The target was a TfoX N-terminal domain-containing protein from Bacteroidota, possibly a single domain of it: MTKAEEFFIQLTSEIPEVERGKMFGSLCMKTPNGKSAAMFWKDNIVVKLSKELSEEALSLEGTKLFEPMEGKPMKEWVQIPFKHKDKWKKFAIISVASVQILKKKVQGKKKK

The starting binder was a nanobody, numbered here sequentially rather than by an antibody scheme: EVQLVESGGGLVQAGGSLRLSCVASGITLKGNITAWYRQPPGNERDWVATIFGDIIAYADSVKGRFTVSRDNAKNTLYLQMNSLEPEDTATYYCWDNKKNIWGQGTLVTVSS

The site combined a largely hydrophobic helical face of the target (K89, K90, I93, I94, V96, A97, Q100, I101) with the P16 and E17 loop and, at the edge, E52 and L53. The binder's I33 and F52 lay against target P16 and I93, while its W95 covered target A97 and Q100. Binder N97 hydrogen-bonded to the backbone of target P16, and framework residues reached target I101, E52 and L53. Every structure and outcome here was a computed prediction, not a laboratory measurement.

Owing to T50->Y and I55->R, both in CDR2, the complex was predicted to weaken greatly. Binder T50 had rested on target A97, and I55 on target K89, K90 and I93. The mutant could not be placed reliably. Tyrosine may have crowded the helix, or arginine may have been repelled by the lysines, but the pair left this unresolved.

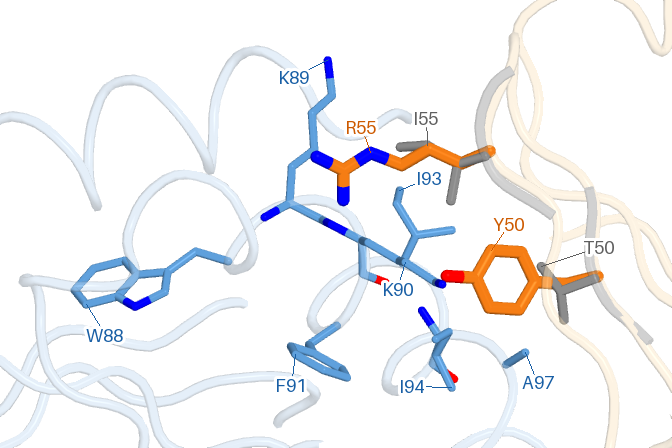
T50->Y and I55->R laid onto the earlier pose near target K89, K90, I93 and A97, with old side chains gray, new ones orange and target residues blue. Throughout, dashed lines are the polar contacts of just the one model drawn; the text goes by what most predictions agree on, which may be fewer bonds.

Carrying K98->E in CDR3, the complex appeared less stable in prediction than the starting design. The lysine had lain against target E17, whereas the glutamate only grazed it, probably because the two acids repelled each other. A new backbone hydrogen bond between binder D60 and target E52 did not compensate.

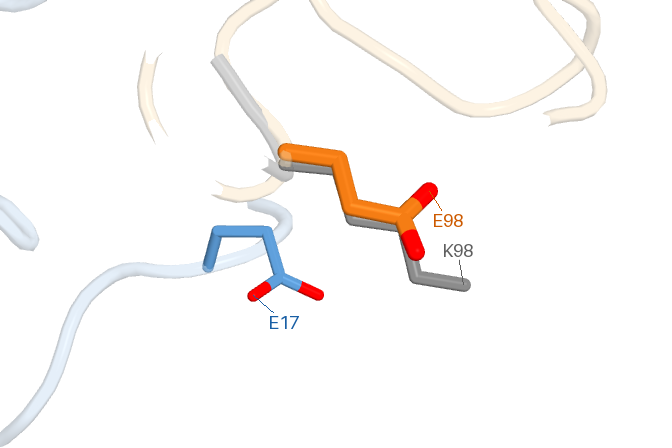
K98->E beside target E17.

After F52->Y in CDR2, the predicted affinity was higher, and this mutant became the best design so far. Both rings sat against target P16 and I93, so the hydroxyl had no evident partner to explain the gain. The new contacts came from the framework, where binder Y37 settled against target A97 and binder W102 against target I101.

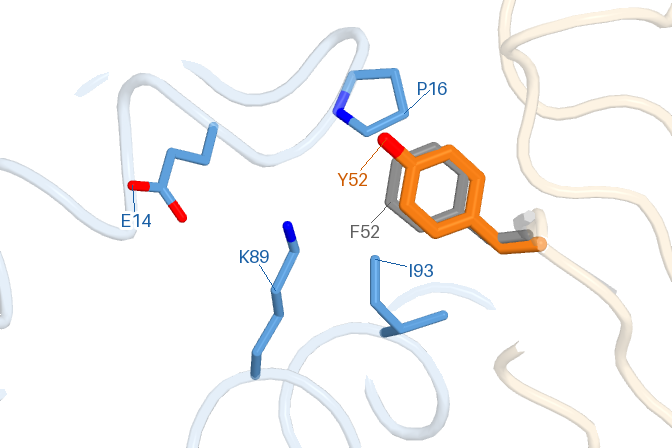
F52->Y among target E14, P16, K89 and I93.

Introducing T34->N in CDR1 and N97->E in CDR3 sharply lowered the predicted affinity. Binder position 34 had no lasting target contact with either side chain. E97 gave up the hydrogen bond to the backbone of target P16 and lay against target E17 and V96, while binder Y37 left target A97. Swapping an amide that can donate hydrogen bonds for an acid beside E17 seemed the likelier cause, though it was not isolated.

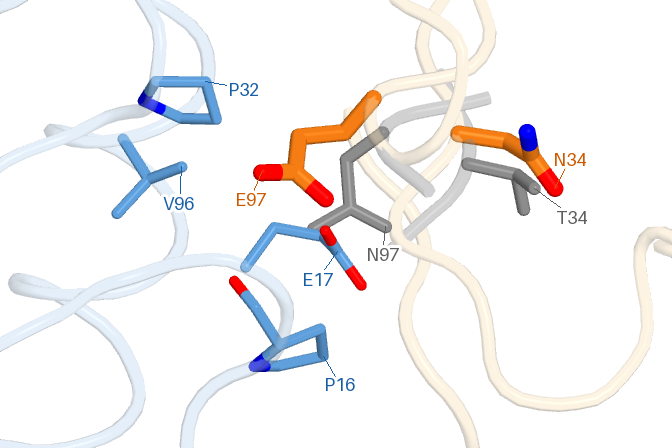
T34->N and N97->E, with target P16, E17, P32 and V96.

G53->Q in CDR2 with N97->E was a probable large impairment, by prediction. Binder G53 had made no consistent contact, and N97 had held the target loop. No dependable binding arrangement emerged. A second heavy loss involving N97->E added to the suspicion against that replacement.

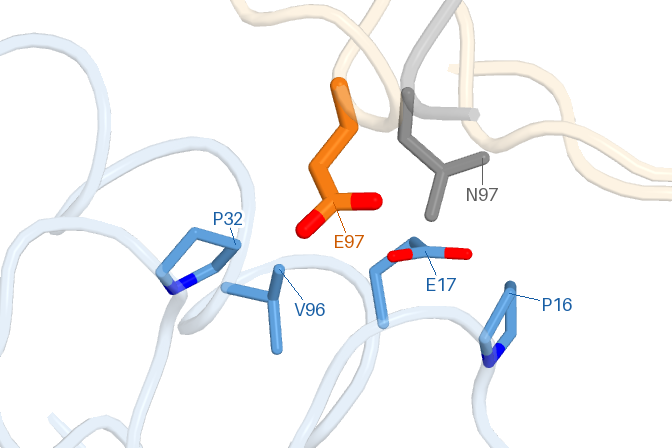
N97->E near target P16, E17, P32 and V96.

Owing to G31->V in CDR1 and A57->Y in CDR2, the modelled complex weakened. Binder residue 31 only brushed target P16, before and after. The tyrosine kept the alanine's contact with target I94 and added target K90, and binder N97 reached target E17. These added contacts did not explain the loss, and neither replacement was tested alone.

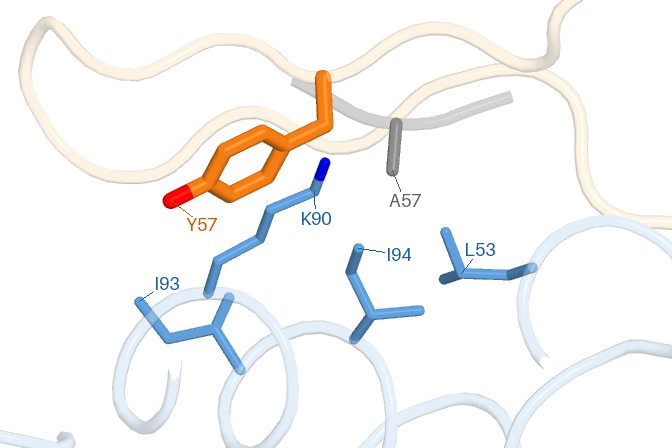
A57->Y among target L53, K90, I93 and I94.

Carrying the CDR2 replacements T50->I and Y58->Q, the modelled complex appeared about as stable as the best design so far, and neither was kept. Binder T50 had by then only skimmed target I93 and A97, whereas isoleucine fitted against I94 and A97, as suits a nonpolar side chain. Binder Q58 lost the tyrosine's faint contact with target L53. Hydrogen bonds formed from binder W47 to target S98 and from binder Y52 to the backbone of target E14, without net benefit.

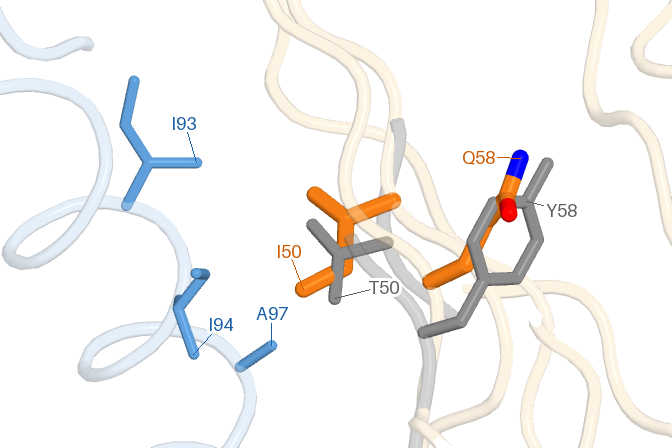
T50->I and Y58->Q, with target I93, I94 and A97.

After T34->N and Y52->F, the computed affinity was higher, and this mutant became the best design so far. The restored phenylalanine still lay against target P16 and I93, and N34 stayed clear of the target. Binder W95 gained target I101, and binder N97 gained target E17 and a backbone hydrogen bond to target Q100, although binder Y37 left target A97. Only T34->N now distinguished the design from the start, so it presumably acted indirectly, perhaps by adjusting how CDR3 sat.

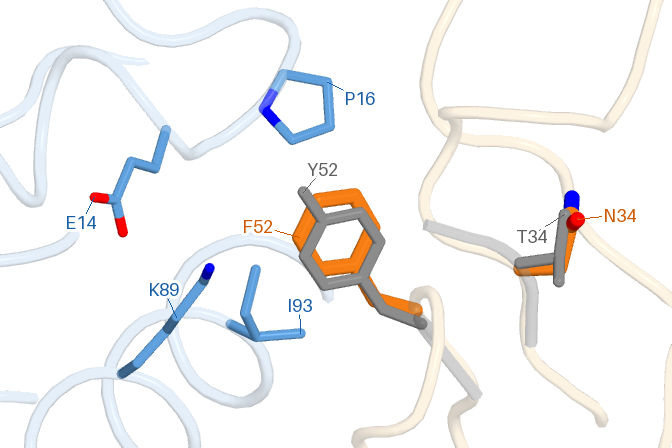
T34->N and Y52->F, with target E14, P16, K89 and I93.

Introducing N32->S into CDR1 lowered the predicted affinity. The asparagine had made glancing contact with target P16, which the shorter serine lost. Binder W47 gained target I94, but the newly acquired contacts of binder W95 and N97 all disappeared. N32 may therefore have helped support the neighboring loop.

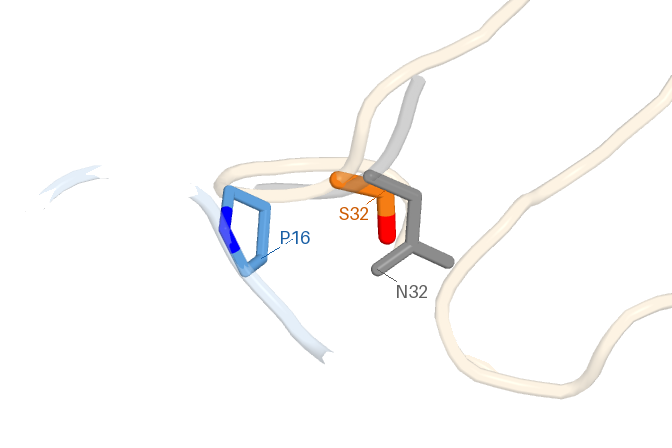
N32->S near target P16.

N32->S with G53->Q was, by prediction, a probable impairment. Neither new side chain held onto the target, and the binder moved on the site. Its W47 gained target I94 and its D60 neared target E56 instead of E52, while its W95 and N97 lost target I101 and E17, respectively. Since serine had been unfavorable alone, the glutamine was not needed to explain the result.

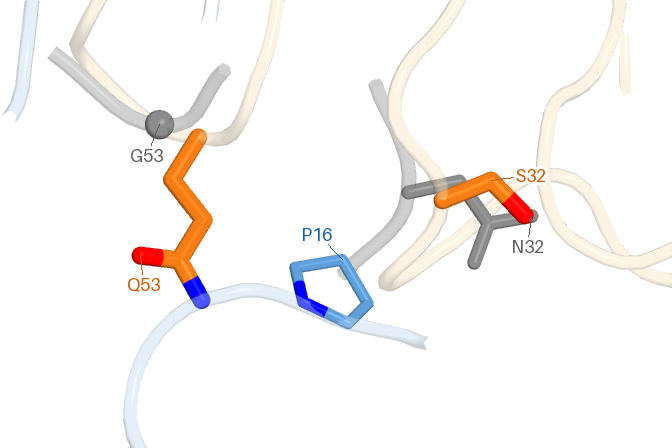
N32->S and G53->Q, with target P16.

Owing to F52->N and I55->M, the complex was predicted to weaken severely. Binder F52 had covered target P16 and I93, and I55 had leaned on target K89 and K90. The mutant had no trustworthy placement. A small polar amide was a plausible poor match for that hydrophobic patch, but the methionine could have contributed.

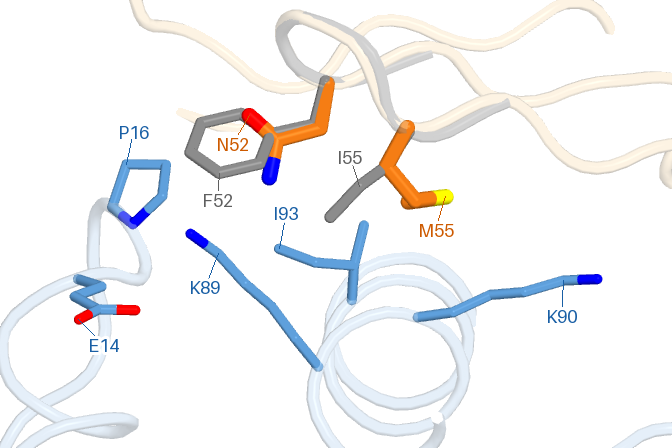
F52->N and I55->M laid onto the earlier pose near target E14, P16, K89, K90 and I93.

Carrying K30->R in CDR1 and G53->Q, the complex appeared about as stable in prediction as the best design so far, which was retained. Binder residue 30 stayed off the target, and Q53 just reached target K89. Binder N97 and K98 both lost target E17, and binder D60 neared target E55 instead of E52. Glutamine at 53 thus seemed tolerable, again implicating N97->E in their earlier pairing.

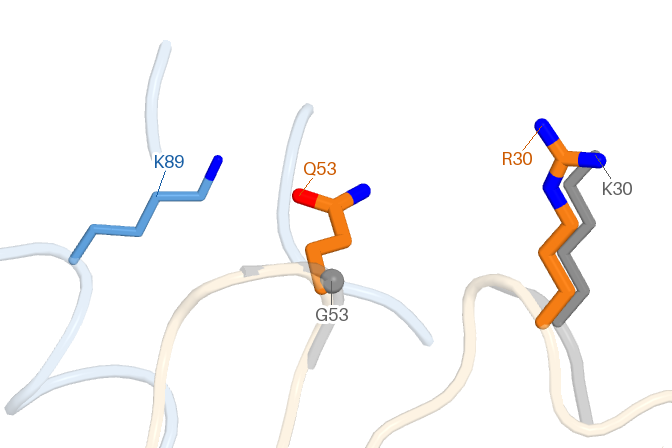
K30->R and G53->Q, with target K89.

After F52->Y and G53->N, the predicted affinity was lower. The tyrosine kept target P16 and I93, and binder residue 53 remained out of contact. Binder W95 lost target I101, binder N97 lost target E17, and binder D60 drew away from target E52. Tyrosine had been favorable alongside T34 and G53, so either the new asparagine cost something or the hydroxyl's value depended on its surroundings.

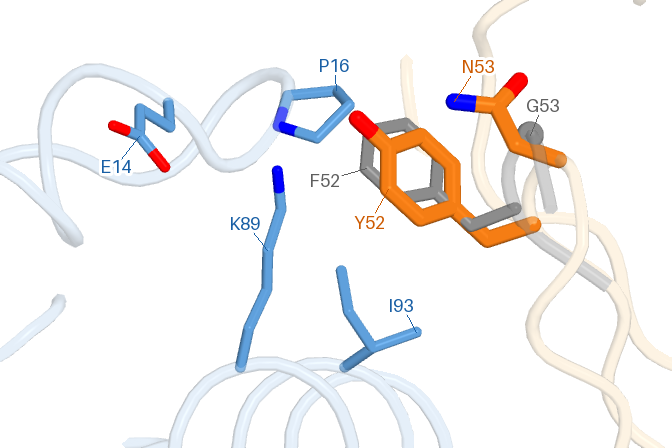
F52->Y and G53->N, with target E14, P16, K89 and I93.

Introducing F52->L and N97->D greatly lowered the predicted affinity. The pair removed the ring over target P16 and I93, along with the amide of a residue that had hydrogen-bonded to target P16 and Q100. No credible docking resulted. Aspartate matches asparagine in size but normally cannot donate a side-chain hydrogen bond, and it would bring negative charge near target E17. Either replacement could have been responsible.

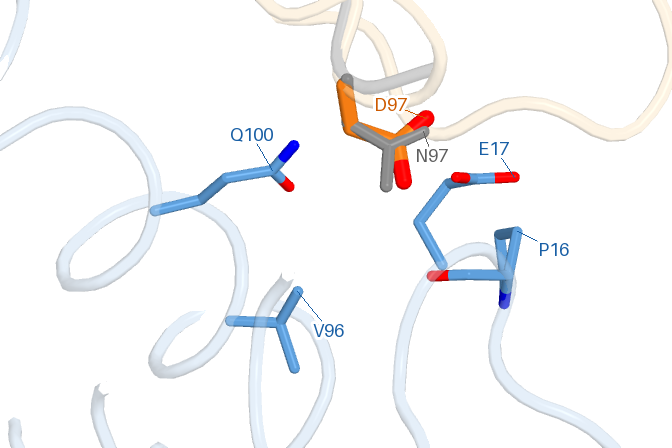
N97->D laid onto the earlier pose near target P16, E17, V96 and Q100.

F52->Y with W95->L in CDR3 was a probable large impairment of predicted binding. The tyrosine retained target P16 and I93, but leucine kept none of the tryptophan's contacts with target A97, Q100 and I101. The binder repositioned, its W47 leaving target L53 and its N97 losing the hydrogen bond to target P16. The missing indole was the likelier cause, since leucine offers much less surface to the helix.

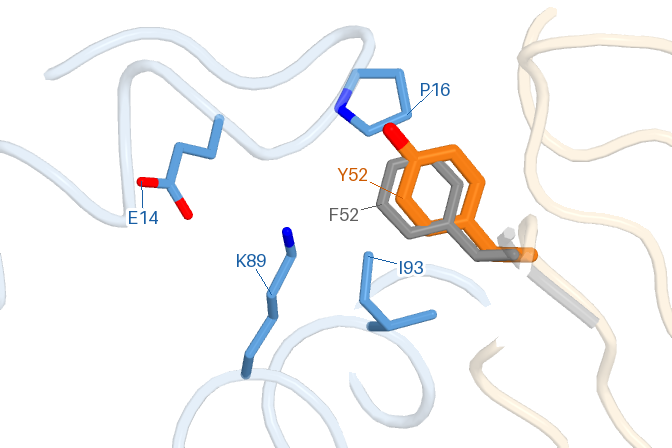
F52->Y among target E14, P16, K89 and I93.

Owing to K98->Y, the modelled complex weakened. Tyrosine still lay against target E17, but without the lysine's complementary charge. Binder R45 gained target I101 as binder W95 lost it, and binder N97 lost target E17 and its backbone hydrogen bond to target Q100. Together with the glutamate mutant, this suggested that lysine offered more than simple contact, whether through charge or loop shape.

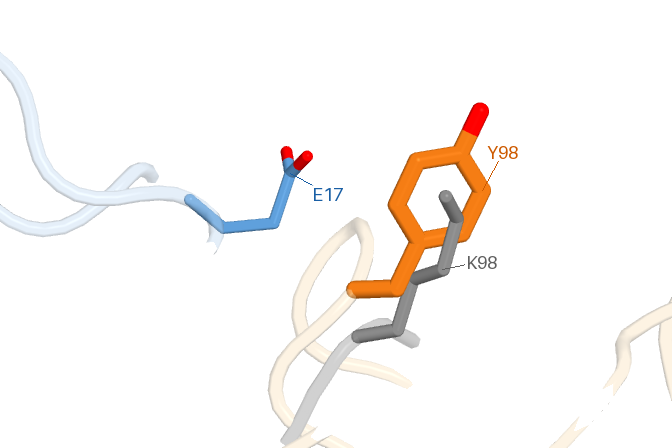
K98->Y beside target E17.

Carrying F52->V, the modelled complex appeared far less stable than the best design so far. Valine kept target I93 but lost target P16, and the binder sat differently. Its W95 lost target I101, and its N97 lost hydrogen bonding to target Q100, which binder N100 took up. Valine was apparently too short to bridge the target's loop and helix.

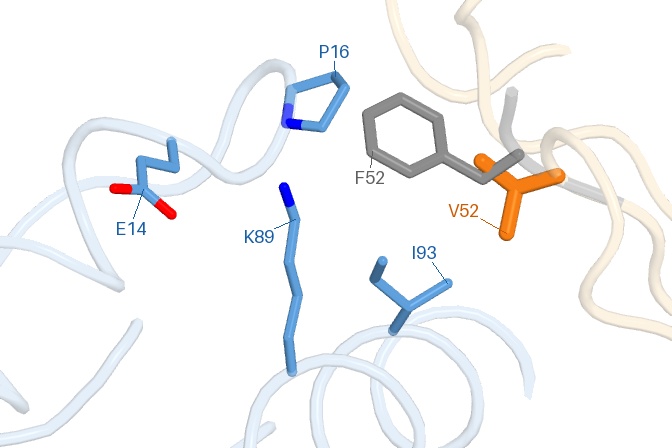
F52->V among target E14, P16, K89 and I93.

After F52->W, the expected affinity was lower. Tryptophan kept target P16 and I93 and spread onto target E14, I15 and K89, while binder K98 lost target E17. The wider contact did not explain the decline, though the larger ring may have fitted less comfortably.

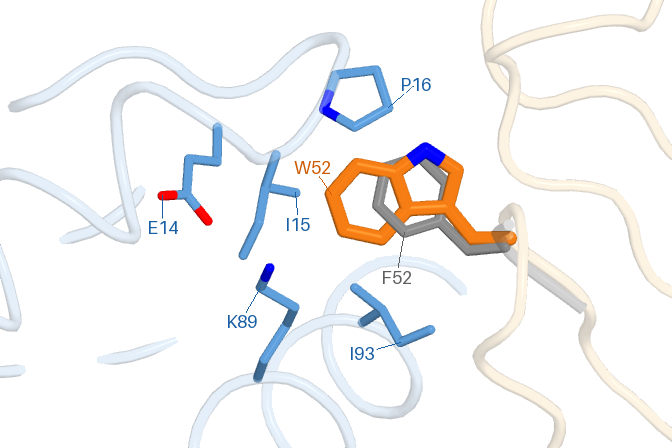
F52->W among target E14, I15, P16, K89 and I93.

The best design overall differed from the start only by T34->N. It was predicted to bind far better, with moderate confidence in its interface: EVQLVESGGGLVQAGGSLRLSCVASGITLKGNINAWYRQPPGNERDWVATIFGDIIAYADSVKGRFTVSRDNAKNTLYLQMNSLEPEDTATYYCWDNKKNIWGQGTLVTVSS

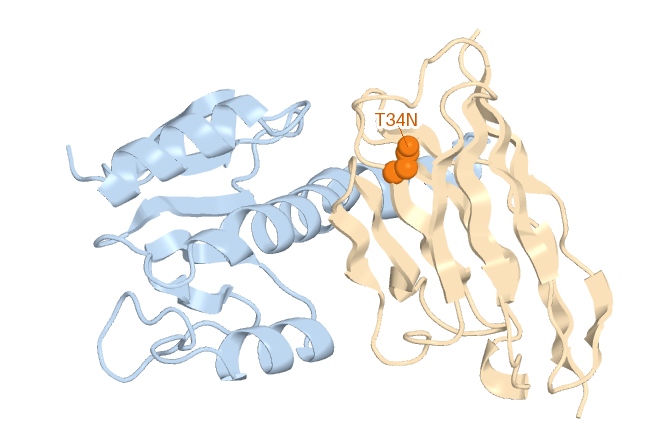
The final complex, with the target pale blue, the binder pale orange and the side chain changed by T34->N as orange spheres.

The predictions favored a binder that bridged the target's loop and its hydrophobic helical face. Target P16 and I93 called for a phenyl-sized ring at binder position 52, beside I33, with phenylalanine in the best design and tyrosine favorable in one setting. Target A97, Q100 and I101 appeared to want the broad indole of binder W95, with binder Y37 and W102 also covering I101. The target's P16 backbone and Q100 suited the neutral amide of binder N97, and target E17 suited binder K98. Binder I55 and A57 completed the contact along target K89, K90 and I94. Asparagine was favored at binder positions 32 and 34 despite little or no direct contact.

The predictions argued against acids at binder positions 97 and 98, smaller side chains at 52 and 95, and tryptophan at 52, although the evidence for 95 and 97 came only from paired replacements. Added contacts alone were a poor guide, and preserving the way CDR3 sat against the target seemed the safer aim.